Mutating a minibinder against a rubrerythrin-domain protein

The target was a bacterial rubrerythrin diiron-binding domain-containing protein.

Target sequence: MDIFQFAMQMEVDGEKYYRNLAKKAPHKGIANILNMLADDEMKHYNVFRELKSKTPEMLATQVLANAKNVFQKMKDESPDIKFDISDIELYKKAQEVEKESQDFYLEKSKEIKQQPQREMFLRIAEEEERHYFLLDHLIDFLSKPYTWLENAEFFHLDEY

Starting binder sequence: DDDDDDDGIRLDELRMMLRQMIRRKAVVGELSEEEEEEIFQRLKELAPDMPEEDLRRLFEEELRQ

The predicted pose of the binder on its target:
């Protein structure tokens, strides 16, 4: 199994993971965020599938910008979202997987000799970092309902 | 020893890849027997020169995490 095939498998499994979390989400806004992450995983899958033979185009992820709007809407429309600690633990596990994926793609990029392929691994690694940051904010949003209701500014999301 | 044939996978890389396969399939709760077998077959493809008993031991170690 070559590195492109392994990366494709990781992204498929990641997409399925996020789709399953979205089905179990306690609120439609949270499900929307998780489906955005799943969509990015499928984007990466399609890139890796083609990257072995050509250099495909990849649109940069918009998950942080789109998530800002979703968080604001949830705050405005559903101020009393209830959550379970087990949901937070699942999102923390996803966050760890994103960090490991970022580290894996960074490490493998050093072994890739063709510059366009190496640059794509680096770009996907950067998108895994954005997924990590998004999950960090999701966990914070769910962990501190009184704090996020008082703090209307999602200022950490608007410049990613 | 200085040939271009570094076709073996390092143990630390193999552990990381195995952990990724496990974590991405363990969505809620434990892996099914079918999922475990699928991961093990992938592990054999990643390290075809490693004895199956060593791969099985490695897999069990990572499942405990």
């Amino acid at each position: 199994m070559d590195i492109f095939q392994f990366a494709m498998q990781m992204e498929v499994d990641g997409e399925k993971y996020y789709r399953n979390l979205a089905k179990k989400a306690p609120h439609k806004g949270i499900a929307n965020i998780l489906n955005m992450l799943a969509d990015d995983e499928m984007k990466h899958y399609n890139v890796f599938r083609e990257l072995k033979s050509k250099t495909p185009e990849m649109l940069a992820t918009q998950v942080l910008a789109n998530a800002k709007n979703v968080f604001q809407k949830m705050k405005d429309e559903s101020p009393d979202i209830k959550f379970d600690i087990s949901d937070i633990e699942l999102y923390k596990k996803a966050q760890e997987v994103e960090k490991e994926s970022q580290d894996f793609y960074l490490e493998k990029s050093k072994e890739i000799k063709q510059q366009p392929q190496r640059e794509m691994f680096l770009r996907i690694a950067e998108e895994e970092e954005r997924h990590y940051f998004l999950l960090d904010h999701l966990i914070d949003f769910l962990s501190k309902p009184y704090t996020w209701l008082e703090n209307a500014e999602f200022f950490h999301l608007d410049e990613y | 020893d200085d040939d271009d044939d570094d076709d073996g996978i390092r143990l630390d890389e193999l552990r990381m890849m195995l952990r990724q396969m496990i974590r991405r399939k363990a969505v809620v709760g434990e892996l099914s027997e079918e999922e475990e077998e699928e991961i093990f077959q992938r592990l054999k493809e990643l390290a075809p020169d490693m004895p199956e008993e060593d791969l099985r031991r490695l897999f069990e170690e990572e499942l405990r995490q």

All structures and binding changes described here were computed predictions, and none was measured.

Round 1 swapped in E13Y+R24S+K25P, and the design came out a weaker predicted binder than the start, which remained the reference. The binder's Arg24 had lain against target Met10, Asp13 and Val97, with a hydrogen bond to Ser101 and a salt bridge to Glu41. Binder Glu13 and Lys25 had paired with target Lys108 and Asp13, respectively. The variant could not be placed reliably. Losing those charges and the arginine's reach may have hurt, but the effects could not be separated.

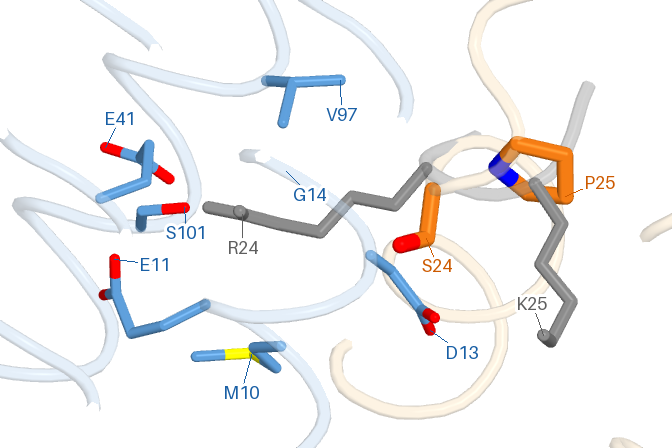
R24S+K25P laid onto the earlier pose near target Met10, Asp13, Glu41 and Ser101, with old side chains gray, new ones orange and target residues blue. The close-ups each come from a single predicted structure, whose polar contacts are dashed; the text follows the consensus of the predictions, so the two can differ.

Under Q20M+V27P+V28F, in round 2, predicted binding was far better, and this design became the reference. On the binder's first helix, Met20 gave up the glutamine's hydrogen bonds to target Ser101 and the Glu100 backbone, but reached Phe6 and Phe104 while staying against Met10. A flexible, nonpolar side chain plausibly suited that greasy patch. In the binder's loop, Pro27 kept the contact with target Tyr17, and Phe28 met target Glu89, Leu90 and Lys93, whereas valine had touched Lys24. No single mutation could be credited.

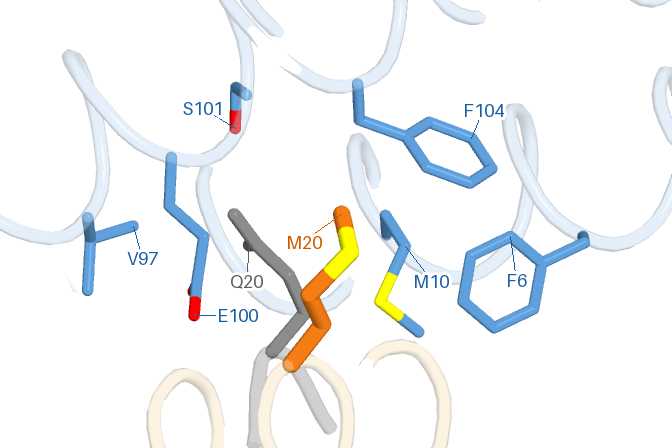
Q20M among target Phe6, Met10, Glu100, Ser101 and Phe104.

Against that baseline, R42F in round 3 sharply lowered predicted affinity. Arg42, on the binder's second helix, had rested against target Met1 and Gln9 and formed a salt bridge with Asp13. Phenylalanine touched target Phe6 and Gln9 but could not pair with the acid, and binder Glu45 and Leu46 lost contact with target Met1 and Phe6, respectively. The ring probably unsettled this stretch of helix as well as removing a charge.

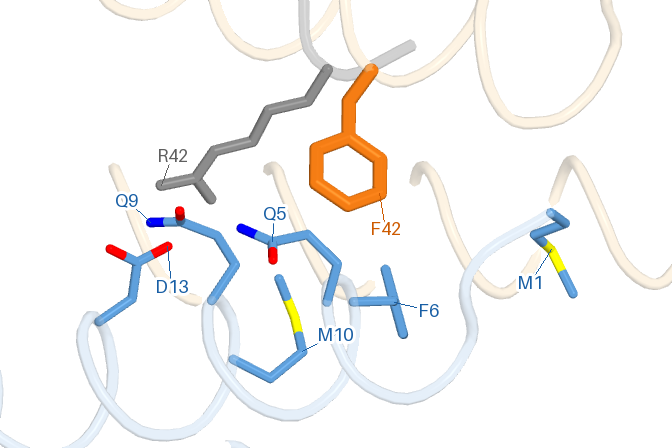
R42F beside target Met1, Phe6, Gln9 and Asp13.

Round 4 brought in E13F+R24F+F28L and gave a much weaker predicted binder, with no dependable pose. In the reference, binder Arg24 formed a salt bridge with target Glu100 and hydrogen bonds to Ser101 and the Val97 backbone. Phenylalanine could supply none of these, a likely cost, although the binder also lost its Glu13 charge and Phe28 ring.

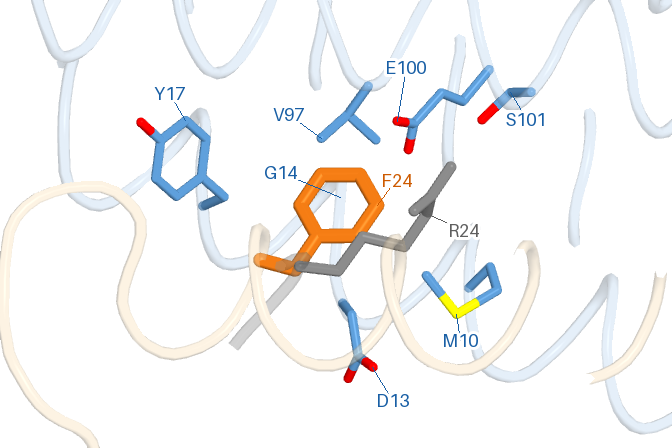
R24F near target Met10, Asp13, Val97, Glu100 and Ser101.

With R24Y+P27V in round 5, modelled binding was far worse, and the complex was too uncertain to interpret. Valine at binder position 27 had already contacted target Tyr17 in the starting design, so suspicion fell more on position 24. A tyrosine hydroxyl was presumably a poor substitute for arginine's charged, hydrogen-bonding tip.

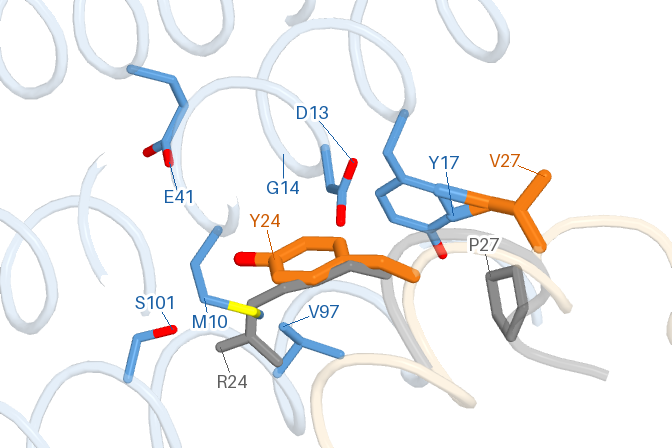
R24Y+P27V with target Met10, Asp13, Tyr17, Val97 and Ser101.

Relative to the reference, E13D+M20V+K25L in round 6 greatly reduced computed affinity. No reliable placement emerged. A short, branched valine seemed unlikely to span target Phe6, Met10 and Phe104 as binder Met20 had, and it is also less comfortable in a helix. The accompanying mutations shortened the acid facing target Lys108 and removed a charge facing Asp13, so the cause stayed open.

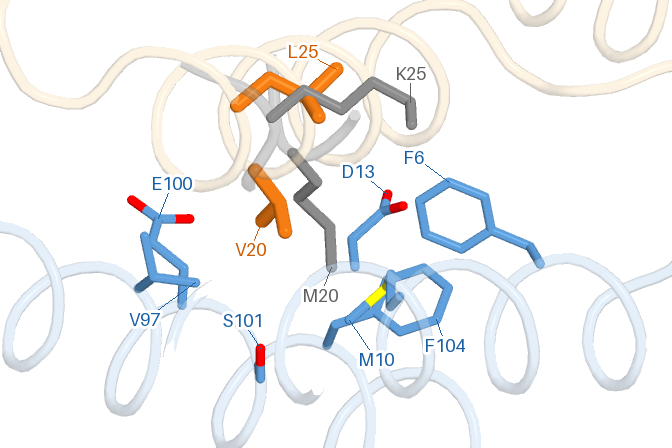
M20V+K25L near target Phe6, Met10, Asp13 and Phe104.

Swapping in M21V+R24K+F28Q in round 7 left a far weaker predicted binder whose position on the target was unresolved. Binder Met21 had covered target Phe6 and Met10, and Phe28 had leaned on target Leu90, so both replacements offered less nonpolar surface. Lysine preserved the charge at binder position 24 without arginine's broad hydrogen-bonding group, and in this company charge alone was not enough.

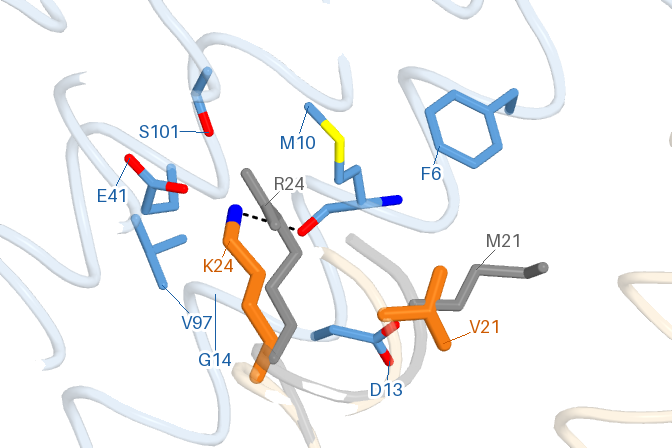
M21V+R24K beside target Phe6, Met10, Asp13 and Ser101.

Under D1N, in round 8, predicted binding was essentially unaffected, and the mutation was not kept. Neither aspartate nor asparagine at the binder's N-terminus made lasting contact with the target.

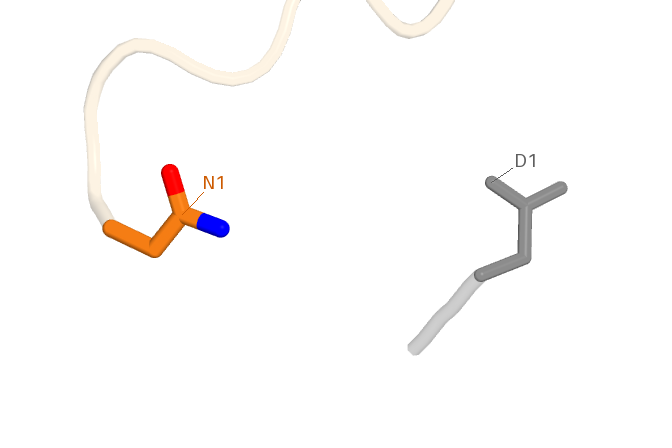
D1N, with the old binder laid onto the new pose and no target residue near enough to draw.

In round 9, E38T+E45Q raised predicted affinity and gave the new reference. Both mutations removed acids from the binder's second helix. Glu38 had sat near the like charge of target Asp13, whereas Thr38 made no persistent contact, so relief of repulsion was a reasonable explanation, though untested alone. Binder Gln45 stayed against target Met1, and in the loop Phe28 gained contacts with target Asn20 and Lys24.

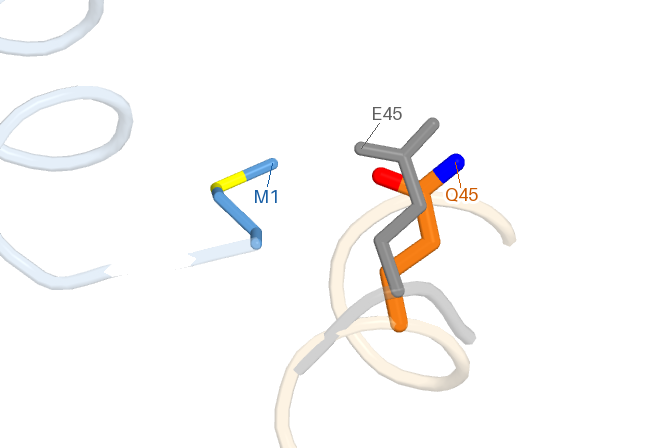
E45Q next to target Met1.

Round 10 introduced M16W+F28I+R42D, and the design ended up a weaker predicted binder. On the binder's first helix, Trp16 kept methionine's contact with target Phe104, added Asp103 and Glu107, and hydrogen-bonded to Glu100. Binder Ile28 held on to target Leu90 but traded Asn20, Leu21 and Lys24 for Glu89 and Lys93. Binder Asp42 touched only target Met1, losing the arginine's bonds to Gln9 and Asp13. These changes, with some rearrangement of binder Arg24, apparently outweighed anything the tryptophan offered.

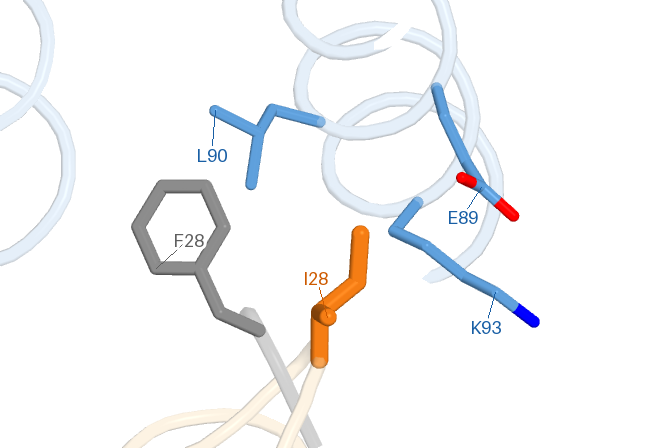
F28I near target Glu89, Leu90 and Lys93, with the old binder laid onto the new pose.

Under R24W+P27Q+F28L, in round 11, computed binding was much worse. Binder Trp24 spread across a wide target surface, including Met10, Gly14, Tyr17, Tyr18 and Val97, but lacked the arginine's salt bridge and hydrogen bonds. Binder Gln27 still met target Tyr17, while Leu28 had no stable partner. Broader packing at position 24 seemingly could not make up for the missing polar bonds and the loosened loop.

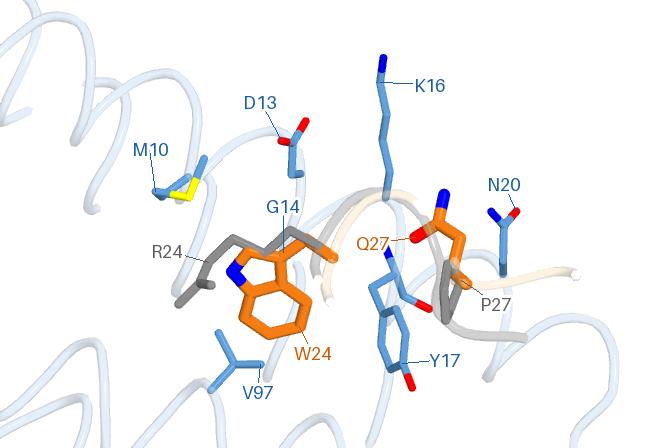
R24W+P27Q among target Met10, Asp13, Gly14, Tyr17 and Val97.

Compared with the reference, E13I+M21F+F28A in round 12 cut predicted affinity steeply. The binder adopted a different pose, with Ile13 against target Lys93, Phe21 against target Glu100 instead of Phe6 and Met10, and Ala28 disengaged. The new contacts were therefore best read as signs of displacement, and they did not identify the mutation responsible.

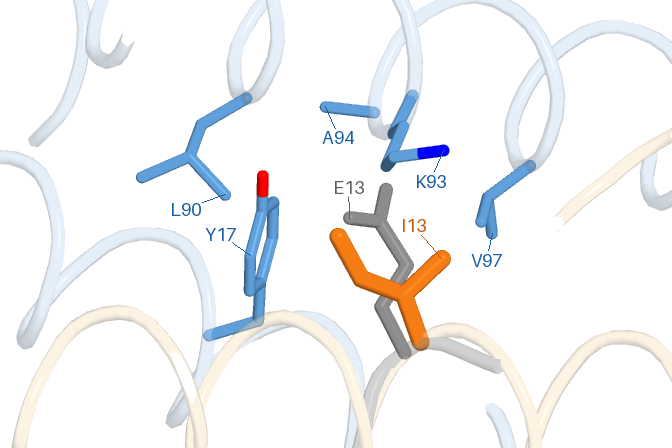
E13I near target Tyr17, Leu90, Lys93 and Val97, with the old binder laid onto the new pose.

Putting in M17F alone in round 13 produced a far weaker predicted binder. Met17, on the binder's first helix, had touched both target Phe6 and Phe104. The variant yielded no trustworthy pose, but a rigid ring may have been unable to fit where a flexible chain could bend around those aromatics.

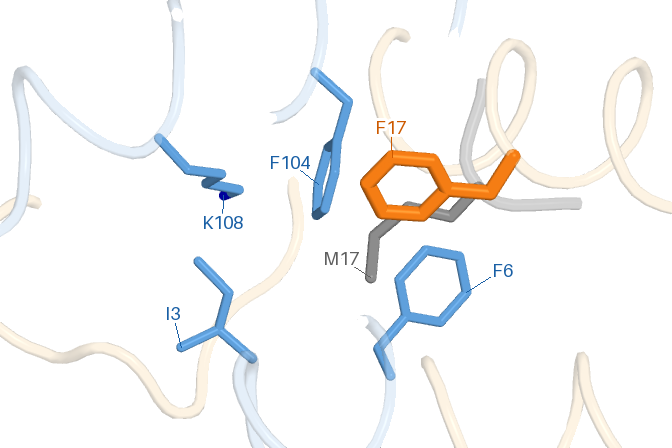
M17F beside target Ile3, Phe6, Phe104 and Lys108.

With K25M in round 14, predicted binding was better, and the variant became the reference. In the binder's loop, Met25 stayed against target Asp13 without the lysine's salt bridge, and binder Arg42 lost a hydrogen bond to target Gln9. The contacts did not explain the gain. Possibly methionine was cheaper to shield from water, given that target Asp13 already had binder Arg42 as a partner.

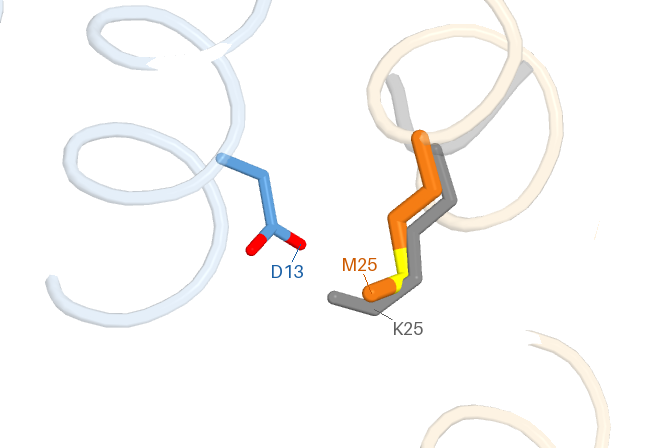
K25M next to target Asp13.

From this baseline, Q45F+L46V in round 15 markedly lowered modelled affinity and left the pose undetermined. Both original residues on the binder's second helix had contacted target Met1, Gln45 also through a backbone hydrogen bond, and Leu46 had reached target Phe6. Added bulk at one position or lost reach at the other could have disrupted this edge of the interface.

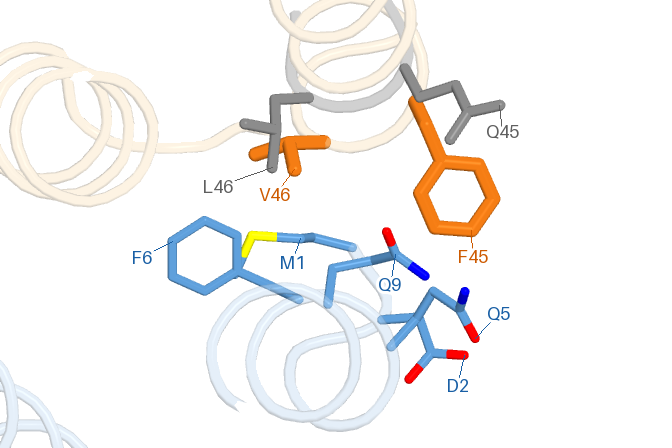
Q45F+L46V near target Met1, Gln5, Phe6 and Gln9.

Round 16 swapped in M21I+F28H and gave a much weaker predicted binder. Binder Ile21 still touched target Phe6 and Met10, but His28 retained only target Leu90, losing Asn20, Leu21 and Lys24. Binder Arg42 and Gln45 also ceased to nestle against target Met1. The smaller, more polar ring was a plausible cause, though branching at position 21 may have contributed.

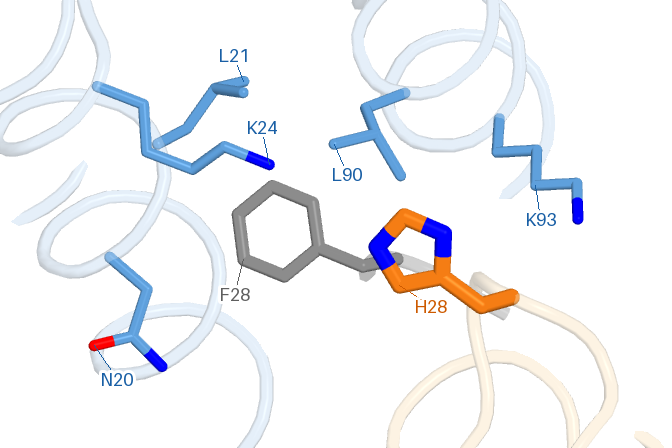
F28H among target Asn20, Leu21, Lys24 and Leu90.

Under M17F, repeated in round 17 on the reference carrying Met25, predicted binding was again far worse, with no reliable pose. This supported the inference that the site by target Phe6 and Phe104 depended on side-chain shape as well as hydrophobicity.

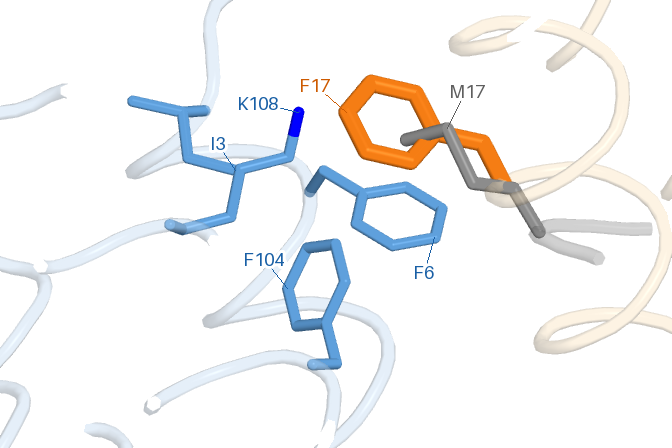
M17F with target Ile3, Phe6, Phe104 and Lys108.

Set against the reference, R19K+M20L+F28Y in round 18 lowered predicted affinity by a wide margin. On the binder's first helix, Lys19 only grazed target Glu100, where arginine had formed a salt bridge, and Leu20 kept target Met10 and Phe104 but missed Phe6. Binder Tyr28 held most of the ring's contacts and hydrogen-bonded to the target Asn20 backbone, while binder Arg24 slipped off target Asp13. Each mutation was conservative, but small losses may have added up.

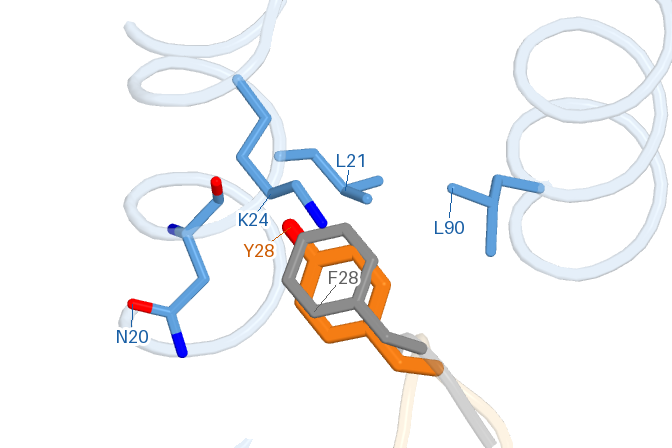
F28Y beside target Asn20, Leu21, Lys24 and Leu90.

The best design was the reference from round 14, carrying Q20M+K25M+V27P+V28F+E38T+E45Q. It was predicted to bind far better than the start, with a confidently modelled interface.

Final binder sequence: DDDDDDDGIRLDELRMMLRMMIRRMAPFGELSEEEEETIFQRLKQLAPDMPEEDLRRLFEEELRQ

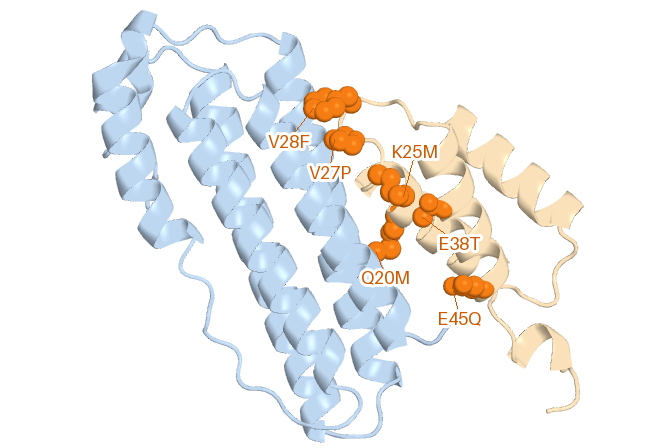
The whole final complex, with the target pale blue, the binder pale orange and side chains that differ from the start as orange spheres.

The predictions favored flexible methionines at binder positions 17, 20 and 21 over target Phe6, Met10 and Phe104. Beside them, they favored binder Arg24, lying along target Met10, Asp13 and Val97 and bonding to Ser101. Charge pairs flanked this core, with binder Arg19 and Arg23 at target Glu100, Arg42 at target Asp13, and Glu13 at target Lys108. The preferred binder loop had neutral Met25, Pro27 against target Tyr17, and Phe28 spanning target Asn20, Leu21, Lys24 and Leu90. The second helix did best with neutral residues at 38 and 45 and with Leu46 against target Met1 and Phe6.

The clearest things to avoid, by these predictions, were phenylalanine at binder positions 17 and 42, each tested alone. Every replacement of binder Glu13, Met20, Met21, Arg24 or Phe28 also fared worse, though always alongside other mutations, and an acid near target Asp13 looked unfavorable. Overall, the models favored pliable nonpolar side chains bordered by arginines over extra aromatic bulk on the helices.